The target is a DUF3006 domain-containing protein from Shouchella, possibly a single domain of it: MMRFKAVVDRIEEDIATITIKDSDTEYEIRKSELPEGSQEGHWLLVEISDGIVKGIEKDLQETEAAKMRIQEKRAKLNTGNKSKFKK

The starting binder is a nanobody: QVQLVESGGGLVQAGGSLRLSCTASGRTISKYAVAWFRQAPGKERDRVSAISPSGDSTWYHDSVKGRFTISRDNAKNTVYLQMNSLKPEDTAVYYCAAGQINPNVDNLNMLYWGQGTQVTVSS

Here is the predicted structure of the unmutated complex.
């Protein structure tokens, strides 16, 4: 039994698409199978066996880490803008 | 988005055989587990058989073991249910359904459903 990190890529009506971390592999599950309060961009720990999702939990640590990477990316873009202005 | 279409249903005498087909369009069937369900009038929908995405694992309801065989041909985007030694109690509308959640759990979690094909077994 294997556990994987996955991100909620999109939610359309009743179907959520999740993508395995560092992979192009997608899984489709019912929105009701997501942990309560899950949204696009939130991370999950998923149990997968034989190409089938067996269990889903929130990955709050990875969700927070992803927020920090976005903040760092924005900080780098702002620094680049300052450098452009110094010319 | 997957569309499933069943075919191969019909009227057959007891002891006869039918082969049902479930063909997917829109996306490949190969990433999904597929299950066959049946519903007779006035009864709940029952799971008949299931097959894993690779085809390496199969499941059968006890009432059909040894008589029905589920298989898949991913190149043709199709899953089959070979039904042999048919009995009048096999009379039902047969549905195929596809999902990526364990097919041995609640049928309410299947993602895509076909419209069904009627199988009638006369004595």
């Amino acid at each position: 039994m294997m556990r994987f990190k996955a991100v909620v890529d999109r939610i359309e009506e009743d179907i959520a698409t999740i993508t395995i971390k560092d992979s192009d592999t997608e899984y489709e599950i019912r929105k009701s199978e997501l942990p309560e309060g899950s949204q696009e961009g939130h991370w999950l720990l998923v149990e997968i066996s034989d190409g089938i999702v067996k269990g889903i939990e929130k990955d709050l640590q990875e969700t927070e880490a992803a927020k920090m990477r976005i903040q760092e990316k924005r900080a780098k873009l702002n620094t680049g803008n300052k450098s452009k202005f110094k010319k | 988005q997957v569309q499933l279409v069943e075919s191969g249903g019909g009227l057959v005498q007891a002891g006869g055989s039918l082969r049902l087909s479930c063909t997917a369009s829109g996306r490949t069937i190969s990433k999904y587990a597929v299950a066959w369900f049946r519903q007779a009038p006035g009864k709940e929908r029952d799971r008949v058989s299931a097959i894993s995405p690779s085809g390496d694992s199969t499941w059968y309801h006890d009432s059909v073991k040894g008589r029905f065989t589920i298989s898949r041909d991913n190149a043709k985007n199709t899953v089959y249910l070979q039904m042999n030694s048919l009995k009048p109690e096999d009379t039902a509308v047969y549905y195929c359904a596809a999902g990526q959640i364990n097919p041995n759990v609640d049928n309410l979690n299947m993602l895509y459903w076909g419209q069904g094909t009627q199988v009638t077994v006369s004595s």

The site lies mostly on the target's strands, including I15, E26 to R30 and I52 to K54, with loop residues D50 and G51 and helical E33 nearby. All three of the nanobody's binding loops (CDRs) reach it. Numbering is sequential along each chain, with no antibody scheme. Every structure and outcome here is computed, and none is measured in the lab. Each variant is made from the best design so far, called the baseline.

## Variant 1: position 101

For binding to the target, I to M at position 101 is predicted to be beneficial. In CDR3, isoleucine packs only against the target's E33, whereas methionine also reaches I29, V53 and I56. Its longer, flexible side chain probably fits this hydrophobic patch better. M101 enters the baseline.

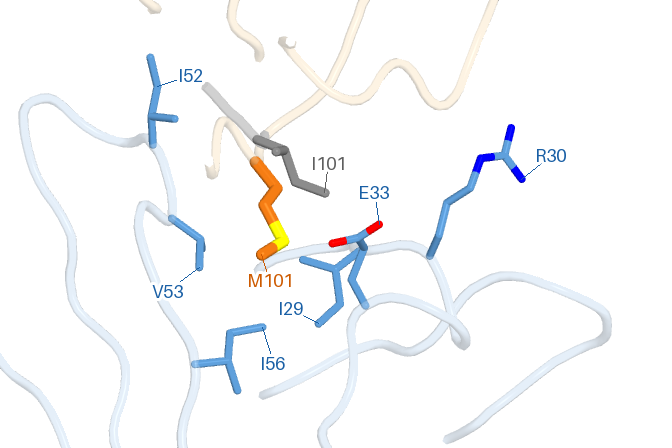
I to M at position 101, with the old side chain gray, the new one orange, and target residues including I29, E33, V53 and I56 blue. The close-ups each come from a single predicted structure, whose polar contacts are dashed; the discussion ignores those that don't recur across predictions.

## Variant 2: positions 101 and 109

Versus the baseline, the variant with M to A at position 101 and N to E at position 109 is probably the weaker binder. Alanine only grazes the hydrophobic patch. E109 gains a salt bridge to the target's R30, but trades a hydrogen bond to E33 for a nearby like charge. Lost packing or repulsion could be responsible, and the pair is dropped.

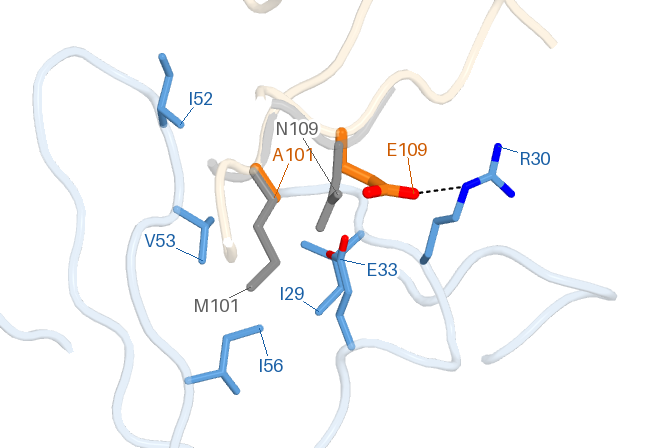
M to A at position 101 and N to E at position 109, near the target's I29, R30, E33 and V53.

## Variant 3: positions 102 and 108

Taken together, N to E at position 102 and L to K at position 108 appear to favor binding in the model. Position 102 exchanges a backbone hydrogen bond with the target's V53 for a salt bridge with K54. K108 brushes the target's R30, where leucine makes no steady contact, and binder N109 loses its hydrogen bond to E33. The charge pair is a plausible source of the gain, though it is not isolated. Both mutations are kept.

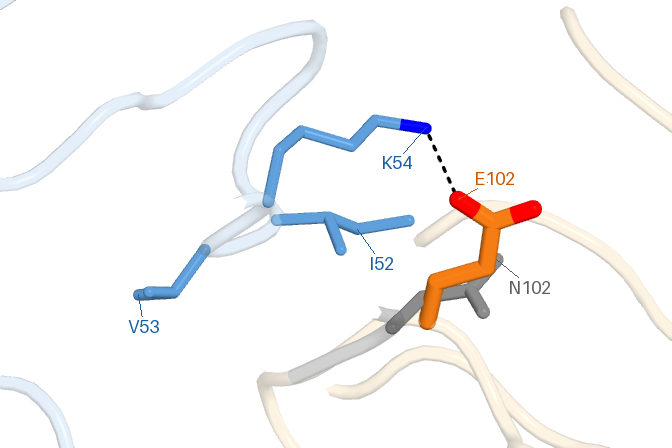
N to E at position 102, beside the target's I52, V53 and K54.

## Variant 4: positions 53 and 111

The predicted effect of P to G at position 53 with L to I at position 111 is strongly detrimental. In CDR2, glycine gives up proline's packing on the target's I52 and may loosen the loop. In CDR3, isoleucine keeps the target's I15 and packs on R30, but loses leucine's E28 contact and backbone hydrogen bond to R30. The two effects cannot be separated here, and the baseline stands.

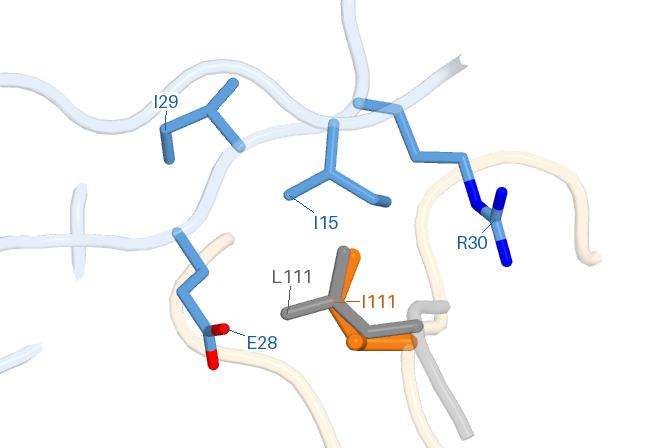
L to I at position 111, among the target's I15, E28, I29 and R30.

## Variant 5: position 100

Q to Y at position 100 is expected to be detrimental to binding. Tyrosine retains the packing on the target's Y27 and the backbone pairing with V53, but merely packs on E28, whose backbone glutamine hydrogen-bonds. Neighboring M101 also loses the target's V53 and I56. A slim polar side chain seems to fit better than a ring, so Q100 stays.

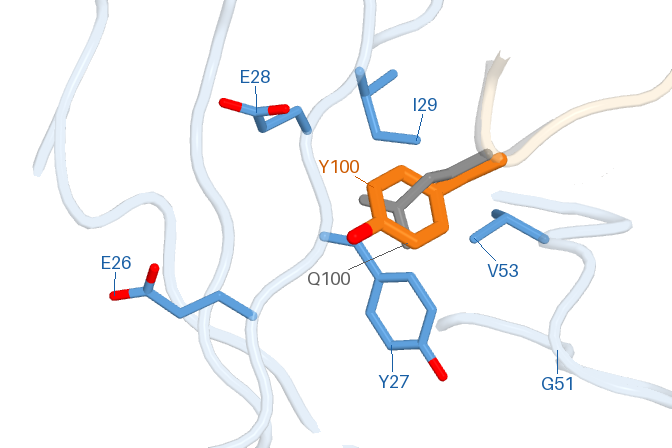
Q to Y at position 100, near the target's Y27, E28 and V53.

## Variant 6: positions 52 and 111

With S to R at position 52 and L to Y at position 111, the variant is predicted to bind far more weakly than the baseline. Arginine packs on the target's D50, which serine only grazes, but brings positive charge close to K54. Tyrosine packs on the target's I15 and R30 while losing the E28 contact and the backbone bond to R30. Repulsion or bulk may explain the decline, and neither mutation is kept.

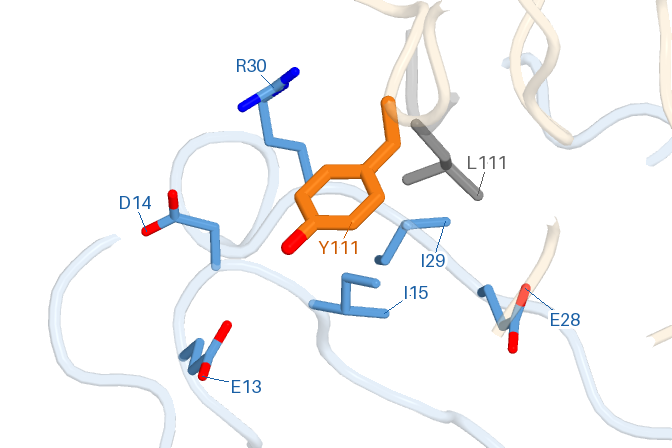
L to Y at position 111, near the target's I15, E28 and R30.

## Variant 7: positions 32 and 52

As a pair, Y to F at position 32 and S to T at position 52 appear binding-neutral in the prediction. Removing the CDR1 tyrosine's hydroxyl removes its hydrogen bond to the target's E28. Meanwhile, threonine packs on the target's D50, and binder E102 gains a backbone bond to V53. Gains may offset the loss, or all may be minor. The baseline is unchanged.

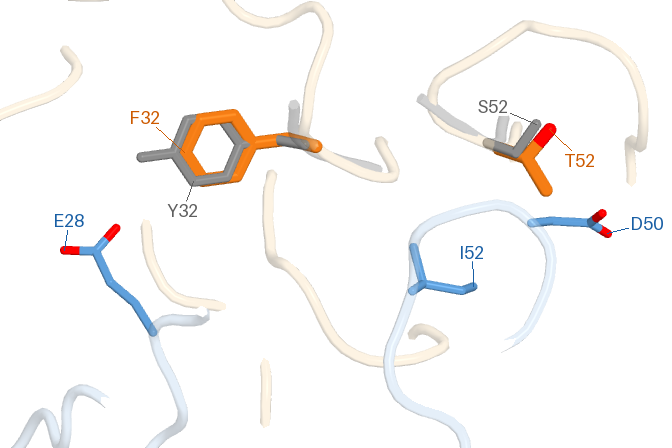
Y to F at position 32 and S to T at position 52, with the target's E28, D50 and I52.

## Variant 8: position 111

The computed effect of L to P at position 111 is unfavorable. Proline keeps the target's I15 but loses both E28 and the backbone hydrogen bond to R30. Its ring has less reach and no amide hydrogen to donate, and new contacts from binder K108 and Y112 apparently fail to compensate. Leucine is retained.

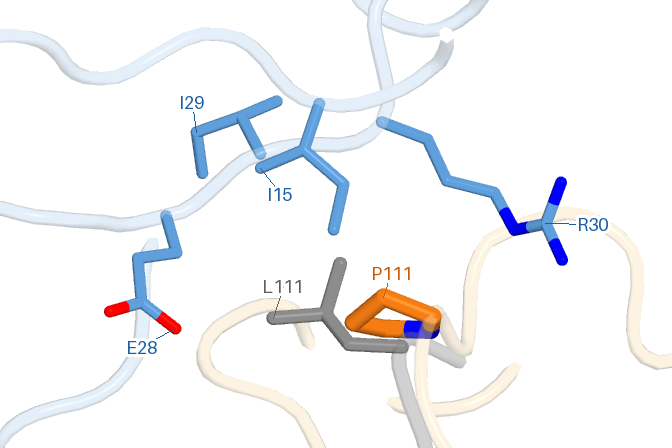
L to P at position 111, facing the target's I15, E28, I29 and R30.

## Variant 9: positions 52 and 111

For binding, S to H at position 52 with L to I at position 111 is predicted to be beneficial. Histidine hydrogen-bonds to the target's D50 and packs on D50 and I52, both of which serine scarcely reaches. Isoleucine again gives up E28 and the backbone bond, but now packs on the target's I15, I29 and R30.

Both mutations join the baseline, and neither can take sole credit. Since I111 also occurs in variant 4, the decline there may owe more to the glycine.

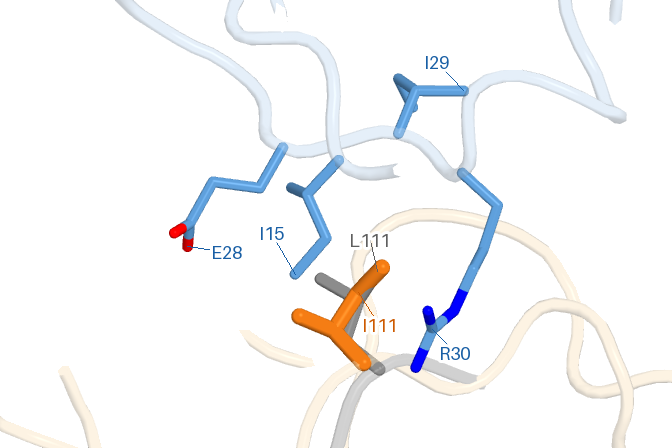
L to I at position 111, against the target's I15, I29 and R30.

## Variant 10: positions 32 and 110

The variant carrying Y to K at position 32 and M to E at position 110 is probably a much weaker binder than the baseline. In the baseline, Y32 hydrogen-bonds to the target's E28, and the M110 backbone to R30. The new charges look complementary on paper, but no reliable pose emerges, so contacts cannot explain the result. Both are discarded.

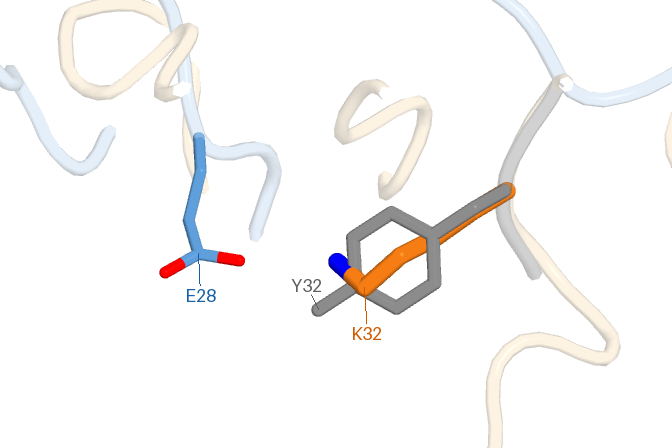
Y to K at position 32, laid onto the baseline pose beside the target's E28.

## Variant 11: positions 100 and 101

Together, Q to F at position 100 and M to A at position 101 appear to disfavor binding strongly in the model. The variant cannot be placed with confidence. Phenylalanine lacks the amide to bond with the target's E28 backbone, and alanine lacks methionine's reach, so the outcome is consistent with variants 2 and 5. The baseline keeps Q100 and M101.

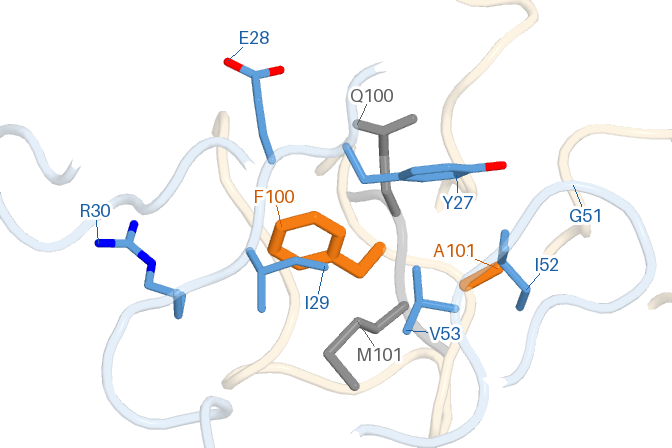
Q to F at position 100 and M to A at position 101, laid onto the baseline pose near the target's Y27, E28, I29 and V53.

## Variant 12: positions 32 and 57

The effect of Y to L at position 32 with S to G at position 57 is a large predicted loss. Neither new residue holds a steady contact, so the hydrogen bond to the target's E28 and a light touch on D50 disappear. Binder H52 and P53 also lose some packing. Variant 7 tolerates losing the same hydrogen bond, which points toward the missing ring or a looser CDR2. The pair is set aside.

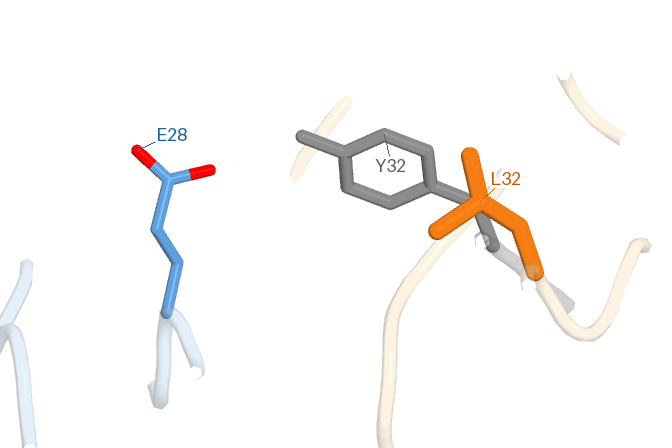
Y to L at position 32, with the target's E28.

## Variant 13: positions 27 and 104

R to T at position 27 with N to A at position 104 is predicted to be highly detrimental. Threonine cannot replace the CDR1 arginine's salt bridge to the target's E28, while N104 only skims E33. The salt bridge is the likelier loss, but the variant has no dependable pose to support this. The baseline stands.

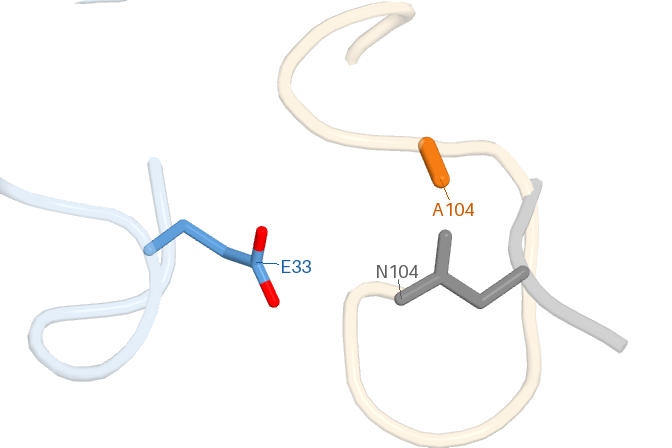
N to A at position 104, laid onto the baseline pose near the target's E33.

## Variant 14: positions 102 and 109

Against the baseline, the variant with E to V at position 102 and N to Y at position 109 is expected to bind more weakly. Valine makes a backbone bond to the target's V53 but forfeits the K54 salt bridge and I52 packing. Tyrosine packs on the target's E33, as asparagine does. Binder H52 and S54 both lose hydrogen bonds to D50, suggesting that these CDR3 changes disturb CDR2. Neither is kept.

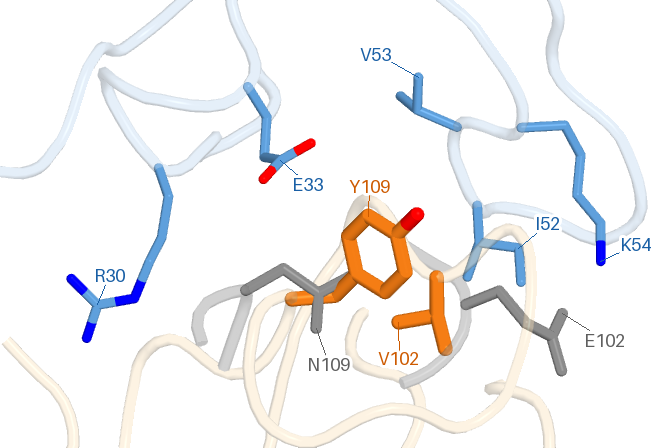
E to V at position 102 and N to Y at position 109, near the target's E33, I52, V53 and K54.

## Variant 15: positions 54 and 102

In combination, S to D at position 54 and E to F at position 102 appear to disfavor modelled binding sharply. No trustworthy pose results. Aspartate would set a negative charge against the target's D50, to which serine hydrogen-bonds, and phenylalanine cannot form the salt bridge with K54. Either could be costly, and both are dropped.

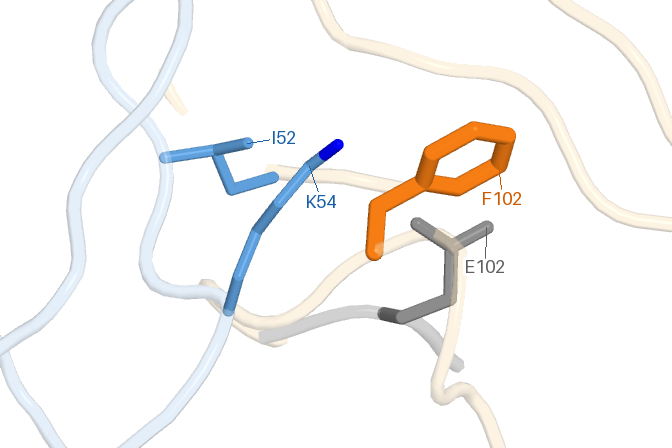
E to F at position 102, with the target's I52 and K54.

## Variant 16: position 112

The predicted effect of Y to I at position 112 is severely detrimental. In the baseline, this CDR3 tyrosine both packs on the target's E28 and hydrogen-bonds to it. The variant has no reliable pose, so whether the ring or the hydroxyl matters more remains open. Y112 stays.

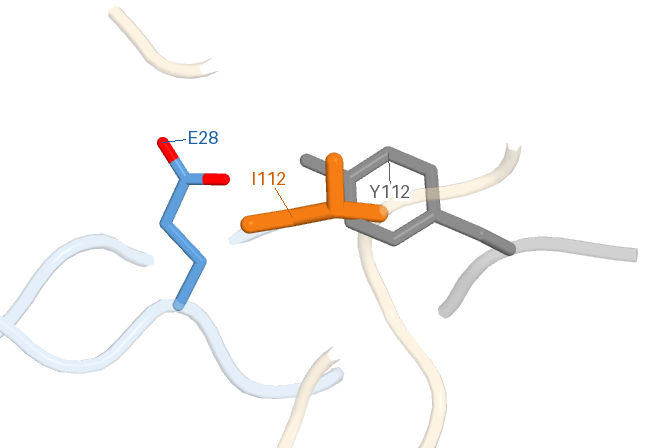
Y to I at position 112, with the target's E28.

## The resulting design

The best design overall is variant 9: QVQLVESGGGLVQAGGSLRLSCTASGRTISKYAVAWFRQAPGKERDRVSAIHPSGDSTWYHDSVKGRFTISRDNAKNTVYLQMNSLKPEDTAVYYCAAGQMEPNVDNKNMIYWGQGTQVTVSS

It differs from the start by H52, M101, E102, K108 and I111. It is predicted to bind far better, with moderate confidence in the modelled interface.

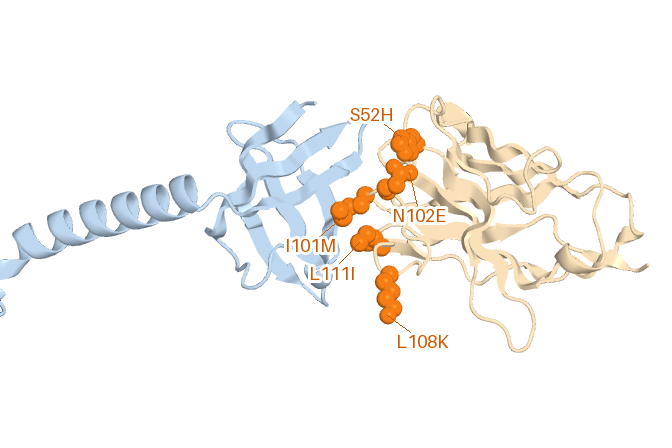
The whole final complex, with the target pale blue, the binder pale orange and the side chains that differ from the start as orange spheres.

## What the target wants

The predictions favor a binder that surrounds the target's E28 with partners: arginine at 27, an aromatic ring at 32, glutamine at 100 for its backbone, and tyrosine at 112. They favor a long hydrophobic side chain at 101 against the target's I29 and V53, and leucine or isoleucine at 111 against I15. Single mutations support the choices at 100, 101, 111 and 112, while the rest depend on paired changes.

Across the site, the predictions favor glutamate at 102 opposite the target's K54, histidine at 52 and serine at 54 bonding to D50, and proline at 53 against G51 and I52. They disfavor rings at 100, alanine at 101 and proline at 111. More tentatively, they argue against glycine at 53 or 57 and against like charges beside the target's E33, D50 or K54.